Engineer: The target is the REDY-like protein HapK from Actinomycetota: MTRVFFFNRLSEGVEGADYERWVREVDYPKARSIPSVRSYEVIRVDGPLRDSGVDYDYIEVVEIEDLDHYRSDLAALPGREEFVTELRSYVGPADAVHGTLIE

The starting binder is a nanobody, numbered sequentially rather than by an antibody scheme: EVQLVESGGGLVQAGGFLRLSCELRGSTSSGIVTAWFRQAPGKEREFVAGMLPNGTTTEFVKGRFTISRDNAKSTVYLQMSSLKPEDTAIYFCARGYSLLLLARGRGADYWGRGTQVTVSS

A model of the two together, with the target as the first chain:
């Protein structure tokens, strides 16, 4: 079971509430329709747990079948470029990682 | 309450230019989706240009129309050049949260009342 984490910053001038509305109305329906995606959640970062210099506003947490299916599904996603362009207008890229749950 | 007010329309000769304005009263112009649409008599409303929350623009009129904004004035513009008679229409501005939805006639929170552009041959 593979999990993917995207760490994102709000774009200049974007309010969190506006991005969160877009997440509910556009992002969740689209992302959750991807065949290899088993769950998709967006988490608002409320602050650092420690004095670590947290530099993210939101975290996307994706549970996927596996990377190969996920990448293939993304490549075939109808309207992918327009969707990604719109996503990036709300939040900018920071970091992304993937890993395996230690069961 | 939020109100979108278009201005700058009028009669212009073919080959001319106009700049339309859309003042977003009670709203910011940044961080949201704004778009221009047009509707000629007897035709469906069609997308002309849009601006995404971060200022990225998307245009469909062959490089003749440019969308821009002035956030200090909460105003969005449509610069129209090389105007043709077929550009004759009522031009509307809209505010929403997704151009993907707006292109399908959905997701507009507010529409302006429109401003007439008439291009004479």
């Amino acid at each position: 079971m593979t999990r993917v984490f995207f760490f994102n910053r709000l774009s200049e001038g974007v309010e969190g509430a506006d991005y969160e509305r877009w997440v509910r109305e556009v992002d969740y329906p689209k992302a959750r329709s991807i065949p290899s995606v088993r769950s998709y959640e967006v988490i608002r970062v409320d602050g650092p747990l420690r004095d670590s210099g947290v530099d993210y506003d939101y975290i996307e947490v994706v549970e996927i079948e596996d990377l190969d299916h996920y990448r293939s599904d993304l490549a075939a996603l109808p309207g992918r470029e327009e969707f990604v362009t719109e996503l990036r207008s709300y939040v900018g890229p920071a970091d992304a990682v993937h890993g395996t749950l230690i069961e | 309450e939020v109100q979108l007010v278009e201005s700058g329309g009028g009669l212009v000769q073919a080959g001319g230019f106009l700049r339309l304005s859309c003042e977003l009263r009670g709203s910011t112009s940044s961080g949201i989706v704004t778009a221009w649409f047009r509707q000629a008599p007897g035709k469906e409303r069609e997308f002309v240009a849009g601006m995404l929350p971060n200022g990225t623009t998307t245009e469909f009129v062959k490089g003749r129309f440019t969308i821009s904004r002035d956030n200090a004035k909460s105003t969005v513009y449509l610069q129209m050049s090389s105007l043709k008679p077929e550009d004759t229409a009522i031009y509307f501005c809209a505010r929403g949260y997704s151009l993907l939805l707006l292109a399908r006639g959905r997701g507009a929170d507010y529409w302006g009342r429109g401003t007439q552009v008439t291009v004479s041959s």

Where do they meet?

Analyst: On a largely helical patch. The binder's CDR2 lies against target Thr85, Glu86, Ser89 and Tyr90. Its CDR3 reaches from target Arg21, Glu25 and Val26 to Glu82, Phe83 and Glu86, which is hydrogen-bonded by binder Ser98 and the backbones of Leu99 and Leu100. All structures and outcomes here are computed, and none has been measured.

Engineer: The best design so far is our baseline. Does the L101R, D109N variant bind less well?

Analyst: Yes, far less well in prediction, with no reliable pose. In the baseline, Leu101 rests on target Val26 and Asp109 forms a salt bridge with target Arg21. Putting charge beside valine or removing it beside arginine could be responsible.

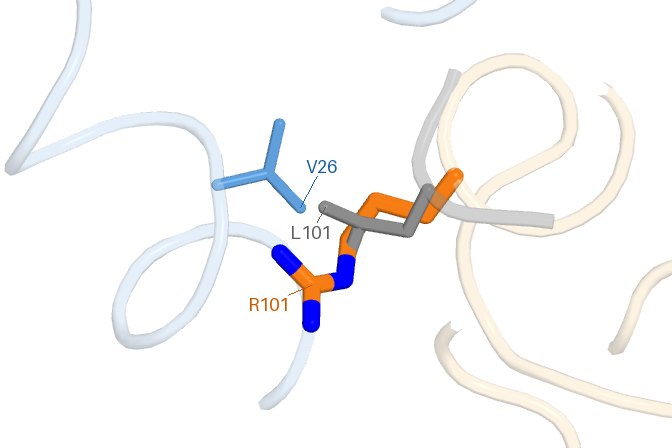
L101R near target Val26, overlaid on the baseline pose, with the old side chain gray, the new one orange and target residues blue. Here and below, any dashes link polar atoms that lie close in one sampled model; only those that persist from model to model count as bonds in the text.

Engineer: Is binding enhanced by L52A?

Analyst: No, predicted binding is greatly diminished, and the placement becomes uncertain. Leu52 lies across target Thr85, Glu86 and Ser89. Alanine is probably too short to cover that stretch of helix.

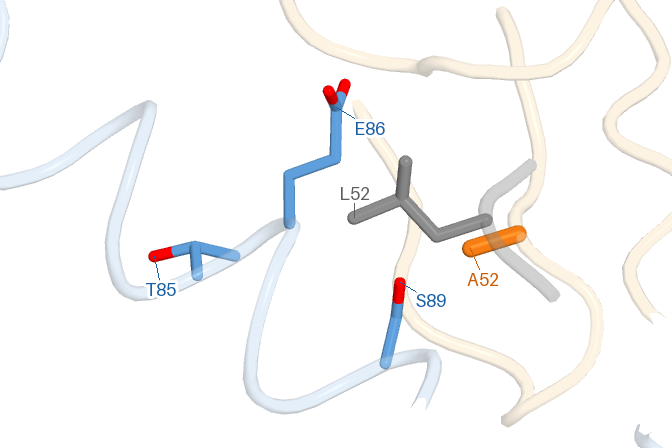
L52A, overlaid on the baseline pose, with target Thr85, Glu86 and Ser89.

Engineer: Do T34M and Y97H give the target a stronger partner?

Analyst: No, a much weaker one computationally, with no settled complex. Thr34 in CDR1 has no steady target contact, whereas Tyr97 touches target Arg21, Glu25 and Val26 and hydrogen-bonds to Tyr90 through its backbone. A smaller, more polar ring may fit poorly, or methionine may disturb the nanobody itself.

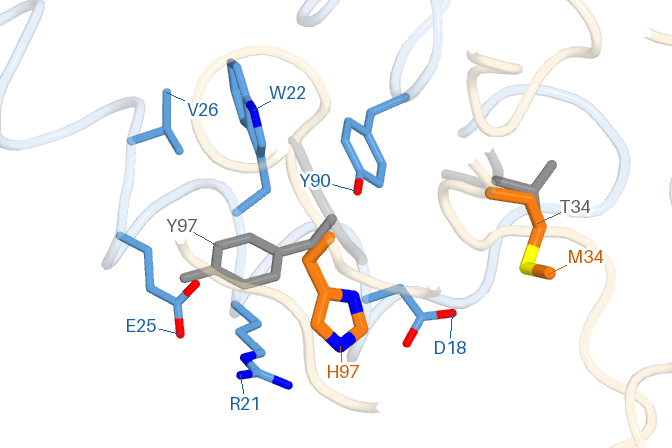
Y97H and T34M, with target residues including Arg21, Glu25 and Tyr90.

Engineer: Does the G31K, L52H variant bind less well?

Analyst: Yes, the prediction is far worse and offers no dependable pose. Gly31 grazes target Gly13, Val14, Asp18 and Tyr90, so lysine might crowd them. Histidine also replaces leucine's greasy contact on the helix, so the blame cannot be assigned.

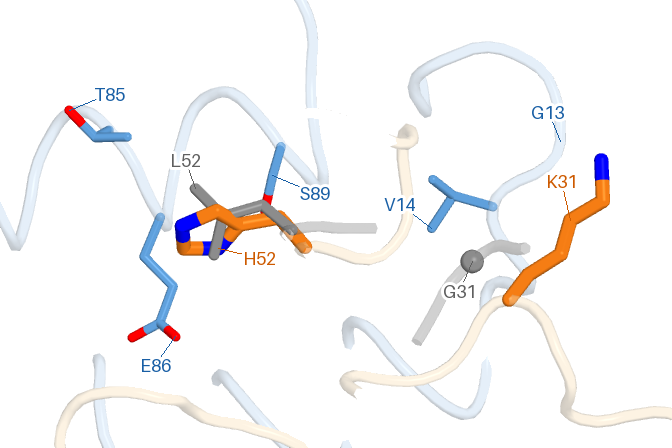
L52H and G31K, with target Gly13, Val14, Thr85, Glu86 and Ser89.

Engineer: Is binding enhanced by G31M with L101Y?

Analyst: No, modelled binding falls sharply, leaving the arrangement unresolved. Both mutations add bulk, one near target Gly13 and Val14, the other against Val26. Either spot may lack room.

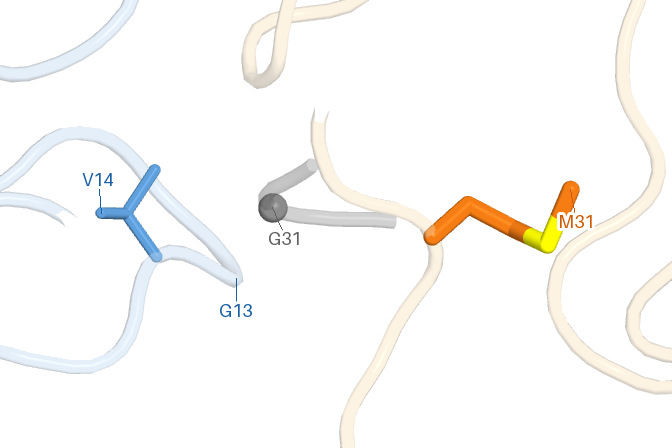
G31M, overlaid on the baseline pose, with target Gly13 and Val14.

Engineer: Do L100I and D109Y make a stronger partner?

Analyst: Yes, a stronger one in prediction, and this becomes the baseline. Ile100 keeps leucine's contacts with target Glu82 and Glu86, including the backbone hydrogen bond, but leaves Phe83. Tyr109 trades the Arg21 salt bridge for a hydrogen bond to target Asp18. Binder Ile32 now touches Asp18 too, while Tyr97 leaves target Val26. Engaging Asp18 may help, though the two mutations cannot be separated here.

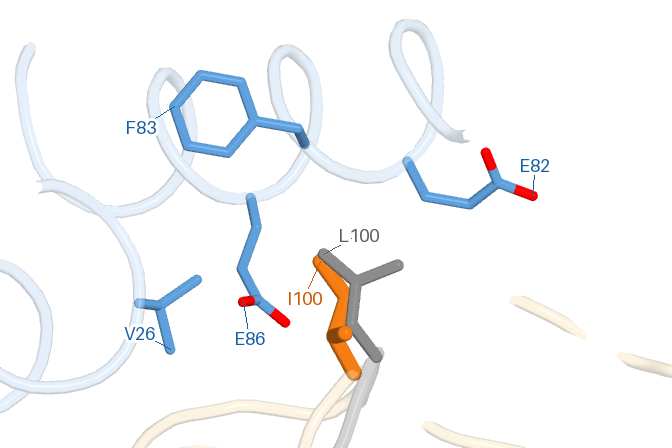
L100I, with target Val26, Glu82, Phe83 and Glu86.

Engineer: Does the L52R, P53S variant bind less well than that?

Analyst: Yes, much less well by the prediction, which cannot place it reliably. Arginine puts charge where Leu52 lay, and serine removes the rigid ring resting on target Ser89 and Tyr90. Either could unsettle CDR2.

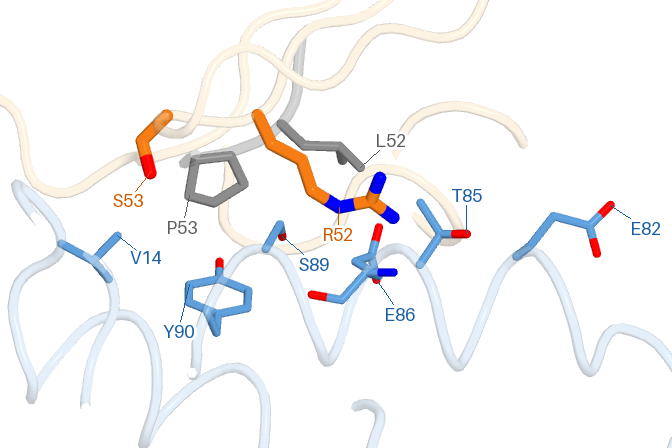
L52R and P53S, overlaid on the baseline pose, with target residues including Glu86, Ser89 and Tyr90.

Engineer: Is binding enhanced by P53N with Y97E?

Analyst: No, computed binding is severely diminished, without a trustworthy pose. Tyr97 lies against target Arg21, Trp22 and Glu25. Glutamate gives up the ring and might repel Glu25, although losing Pro53 could also explain the result.

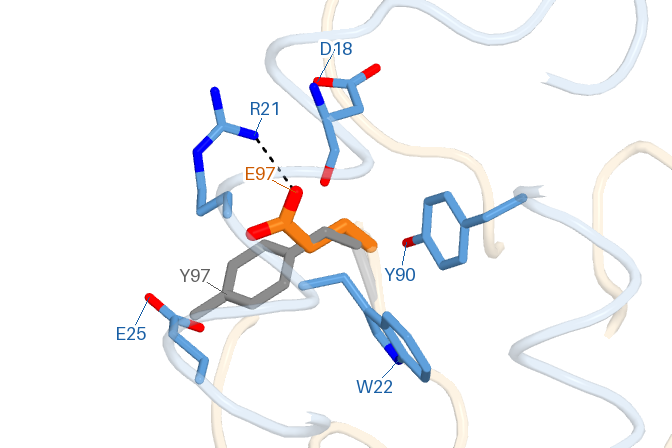
Y97E, with target Asp18, Arg21, Trp22, Glu25 and Tyr90.

Engineer: Do Y97F and R104K make a stronger partner?

Analyst: Yes, a stronger predicted partner, so both carry forward. Phe97 keeps the contacts with target Arg21, Trp22 and Glu25 and the backbone bond to Tyr90, suggesting the hydroxyl is dispensable. CDR3 position 104 has no steady target contact either way. Binder Gly31 gains a backbone-to-backbone hydrogen bond with target Gly13, but the contacts do not say which mutation helps.

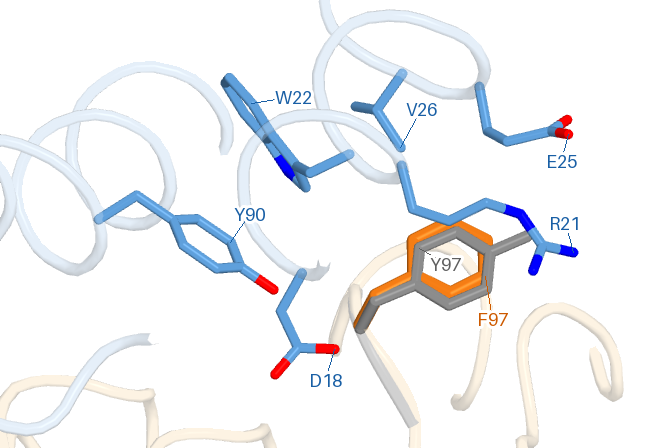
Y97F, with target residues including Arg21, Trp22, Glu25 and Tyr90.

Engineer: Does the S29H variant bind less well?

Analyst: No, it is predicted to bind better and becomes the baseline. Ser29 in CDR1 has no steady contact, but histidine both touches and hydrogen-bonds to target Asp18. Binder Tyr109 also settles against Asp18, while the Gly31 backbone bond disappears. Histidine probably supplies the reach serine lacks, with a donor suited to a carboxylate.

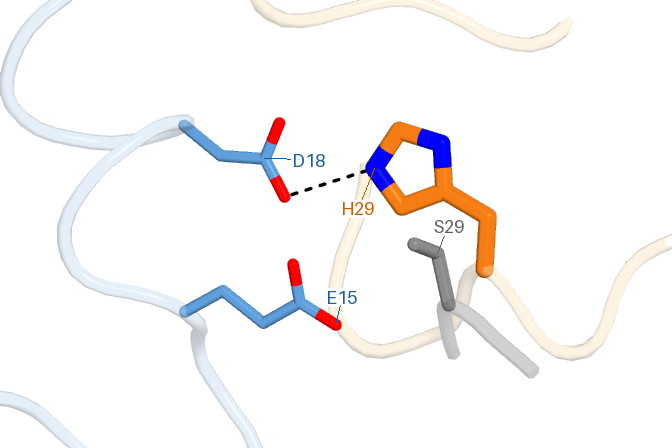
S29H, with target Glu15 and Asp18.

Engineer: Is binding enhanced by P53L?

Analyst: No, it is diminished in the model. Leucine still touches target Ser89 and Tyr90, but binder Asn54 loses its backbone-to-backbone hydrogen bond with Ser89. Proline's constrained backbone may position its neighbor for that bond.

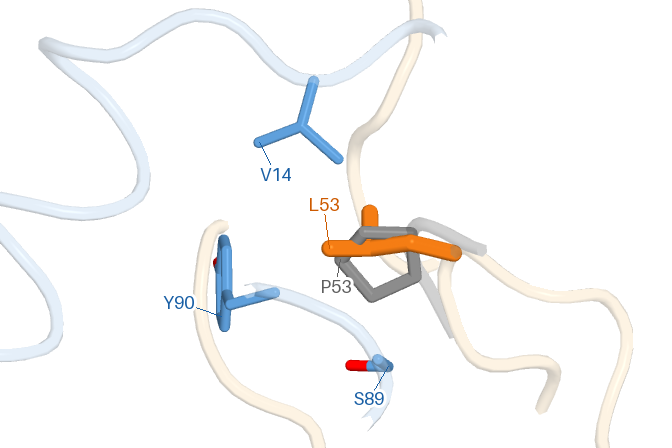
P53L, with target Val14, Ser89 and Tyr90.

Engineer: Do P53T and S98K make a stronger partner?

Analyst: No, a far weaker one in prediction, with no clear binding position. Besides losing proline, the binder loses the Ser98 hydroxyl that can bond to target Glu86. Lysine complements glutamate's charge but may be too long here.

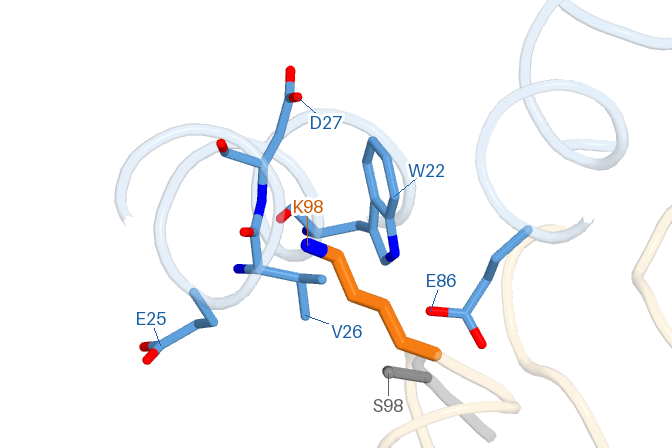
S98K, overlaid on the baseline pose, with target Trp22, Glu25, Val26, Asp27 and Glu86.

Engineer: Does the H29S, P53I variant bind less well?

Analyst: Yes, predicted binding is far poorer. Serine gives up histidine's hold on target Asp18, and binder Tyr109 stops resting against it. Ile53 touches target Val14 and Ser89 but leaves Tyr90, and the Asn54 backbone bond goes again. Both loops probably pay a price.

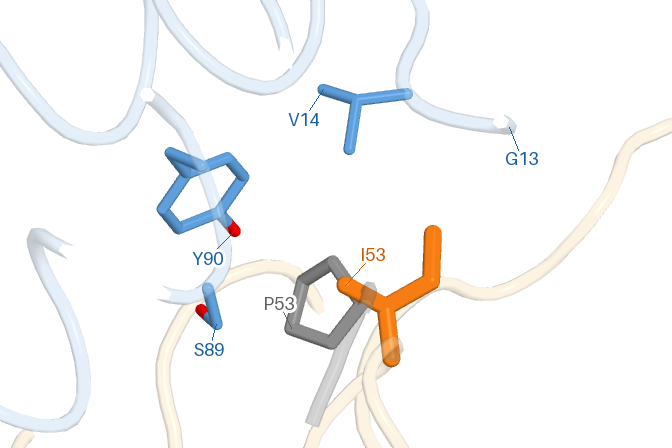
P53I, with target Gly13, Val14, Ser89 and Tyr90.

Engineer: Is binding enhanced by reverting with H29S and I100L?

Analyst: No, computed binding drops steeply. Leu100 makes the same contacts as isoleucine with target Glu82 and Glu86. Ser29 only brushes target Glu15 and Asp18, and binder Tyr109 no longer nestles against Asp18. That points toward histidine's loss, without excluding a cost from leucine.

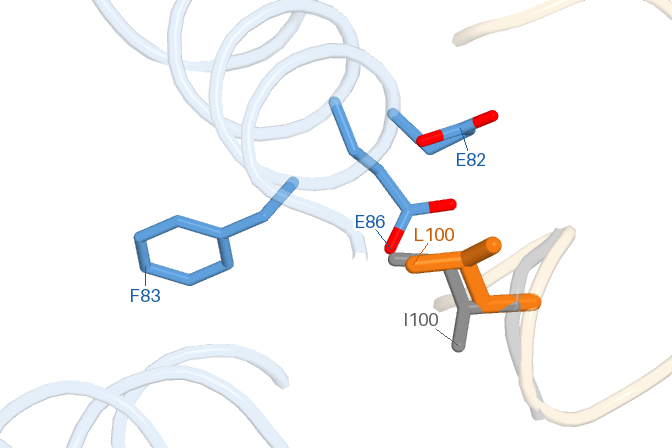
I100L, with target Glu82, Phe83 and Glu86.

Engineer: Do G31N and F97V make a stronger partner?

Analyst: No, the prediction gives a weaker one. Asn31 gains firmer contact with target Gly13. Val97 keeps Arg21 and the backbone bond to Tyr90 but loses Trp22 and Glu25, while binder Tyr109 shifts its packing from target Asp18 to Arg21. Valine may be too small to replace the ring, though asparagine could contribute.

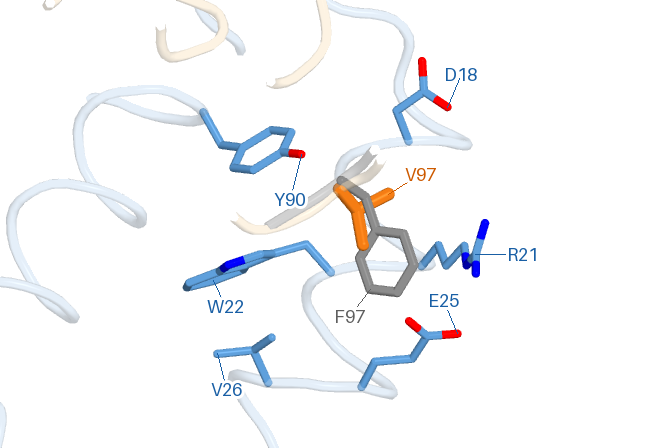
F97V, with target residues including Arg21, Trp22, Glu25 and Tyr90.

Engineer: Does the P53H, I100Y variant bind less well?

Analyst: Yes, far less well as modelled. His53 adds contact with target Val14 and hydrogen bonds to Ser89, yet the Asn54 backbone bond is lost. Tyr100 only skims target Val26 and Glu86, giving up Glu82 and its backbone bond to Glu86. The new bonds apparently do not repay those losses.

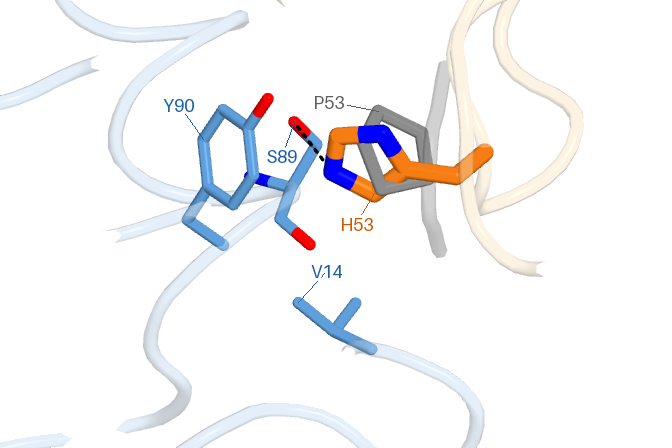
P53H, with target Val14, Ser89 and Tyr90.

Engineer: Is binding enhanced by L101G?

Analyst: No, expected binding is diminished. Glycine loses the contact with target Val26, and binder Tyr109 again packs against target Arg21 instead of Asp18. Lost hydrophobic contact and a looser CDR3 are both plausible causes.

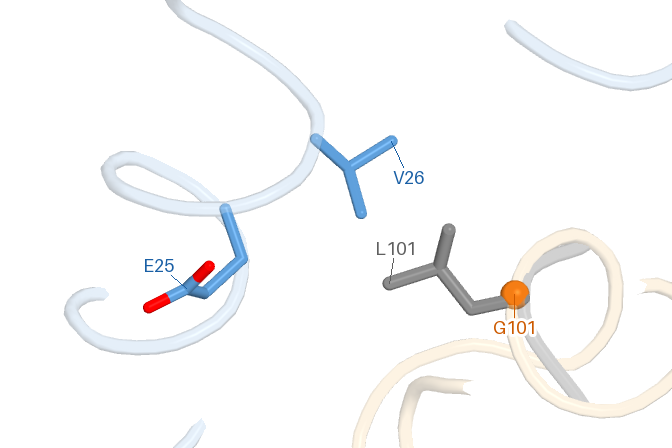
L101G, with target Glu25 and Val26.

Engineer: Which design is best overall?

Analyst: The one carrying S29H, Y97F, L100I, R104K and D109Y. Its predicted binding is far better than the starting nanobody's, and its modelled interface is confident: EVQLVESGGGLVQAGGFLRLSCELRGSTHSGIVTAWFRQAPGKEREFVAGMLPNGTTTEFVKGRFTISRDNAKSTVYLQMSSLKPEDTAIYFCARGFSLILLAKGRGAYYWGRGTQVTVSS

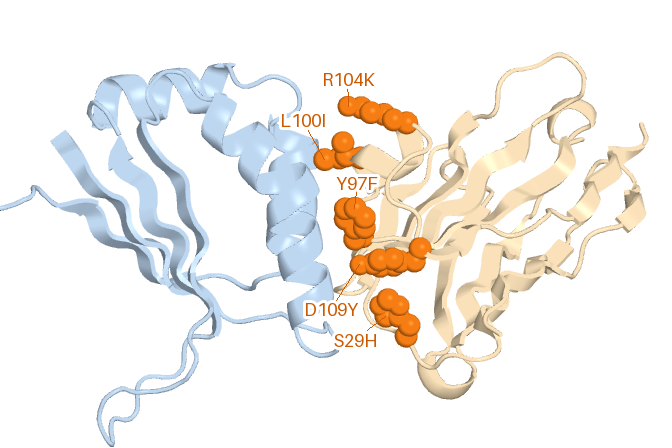
The final complex, with the target pale blue, the binder pale orange and side chains that differ from the start as orange spheres.

Engineer: What does this target want from a binder?

Analyst: Around target Asp18, the predictions favor side chains that reach it and donate hydrogen bonds: binder His29 and Tyr109, with Ile32 alongside. His29 has the clearest support. Against target Arg21, Trp22 and Glu25, they favor a nonpolar aromatic ring at binder position 97, whose backbone bonds to Tyr90.

Target Glu86 is held by the binder's small Ser98 and the backbones of Leu99 and Ile100. Medium aliphatic side chains appear to suit positions 100 and 101, the latter covering target Val26. In CDR2, the predictions favor Leu52 against the helix and Pro53 next to the Asn54 backbone bond with target Ser89.

They argue against shortening Leu52 or Leu101, replacing Pro53, or returning position 29 to serine. Enlarging Gly31, putting tyrosine at 100 or 101, and adding charge at 52, 97, 98 or 101 also look unfavorable, though that evidence comes only from paired mutations.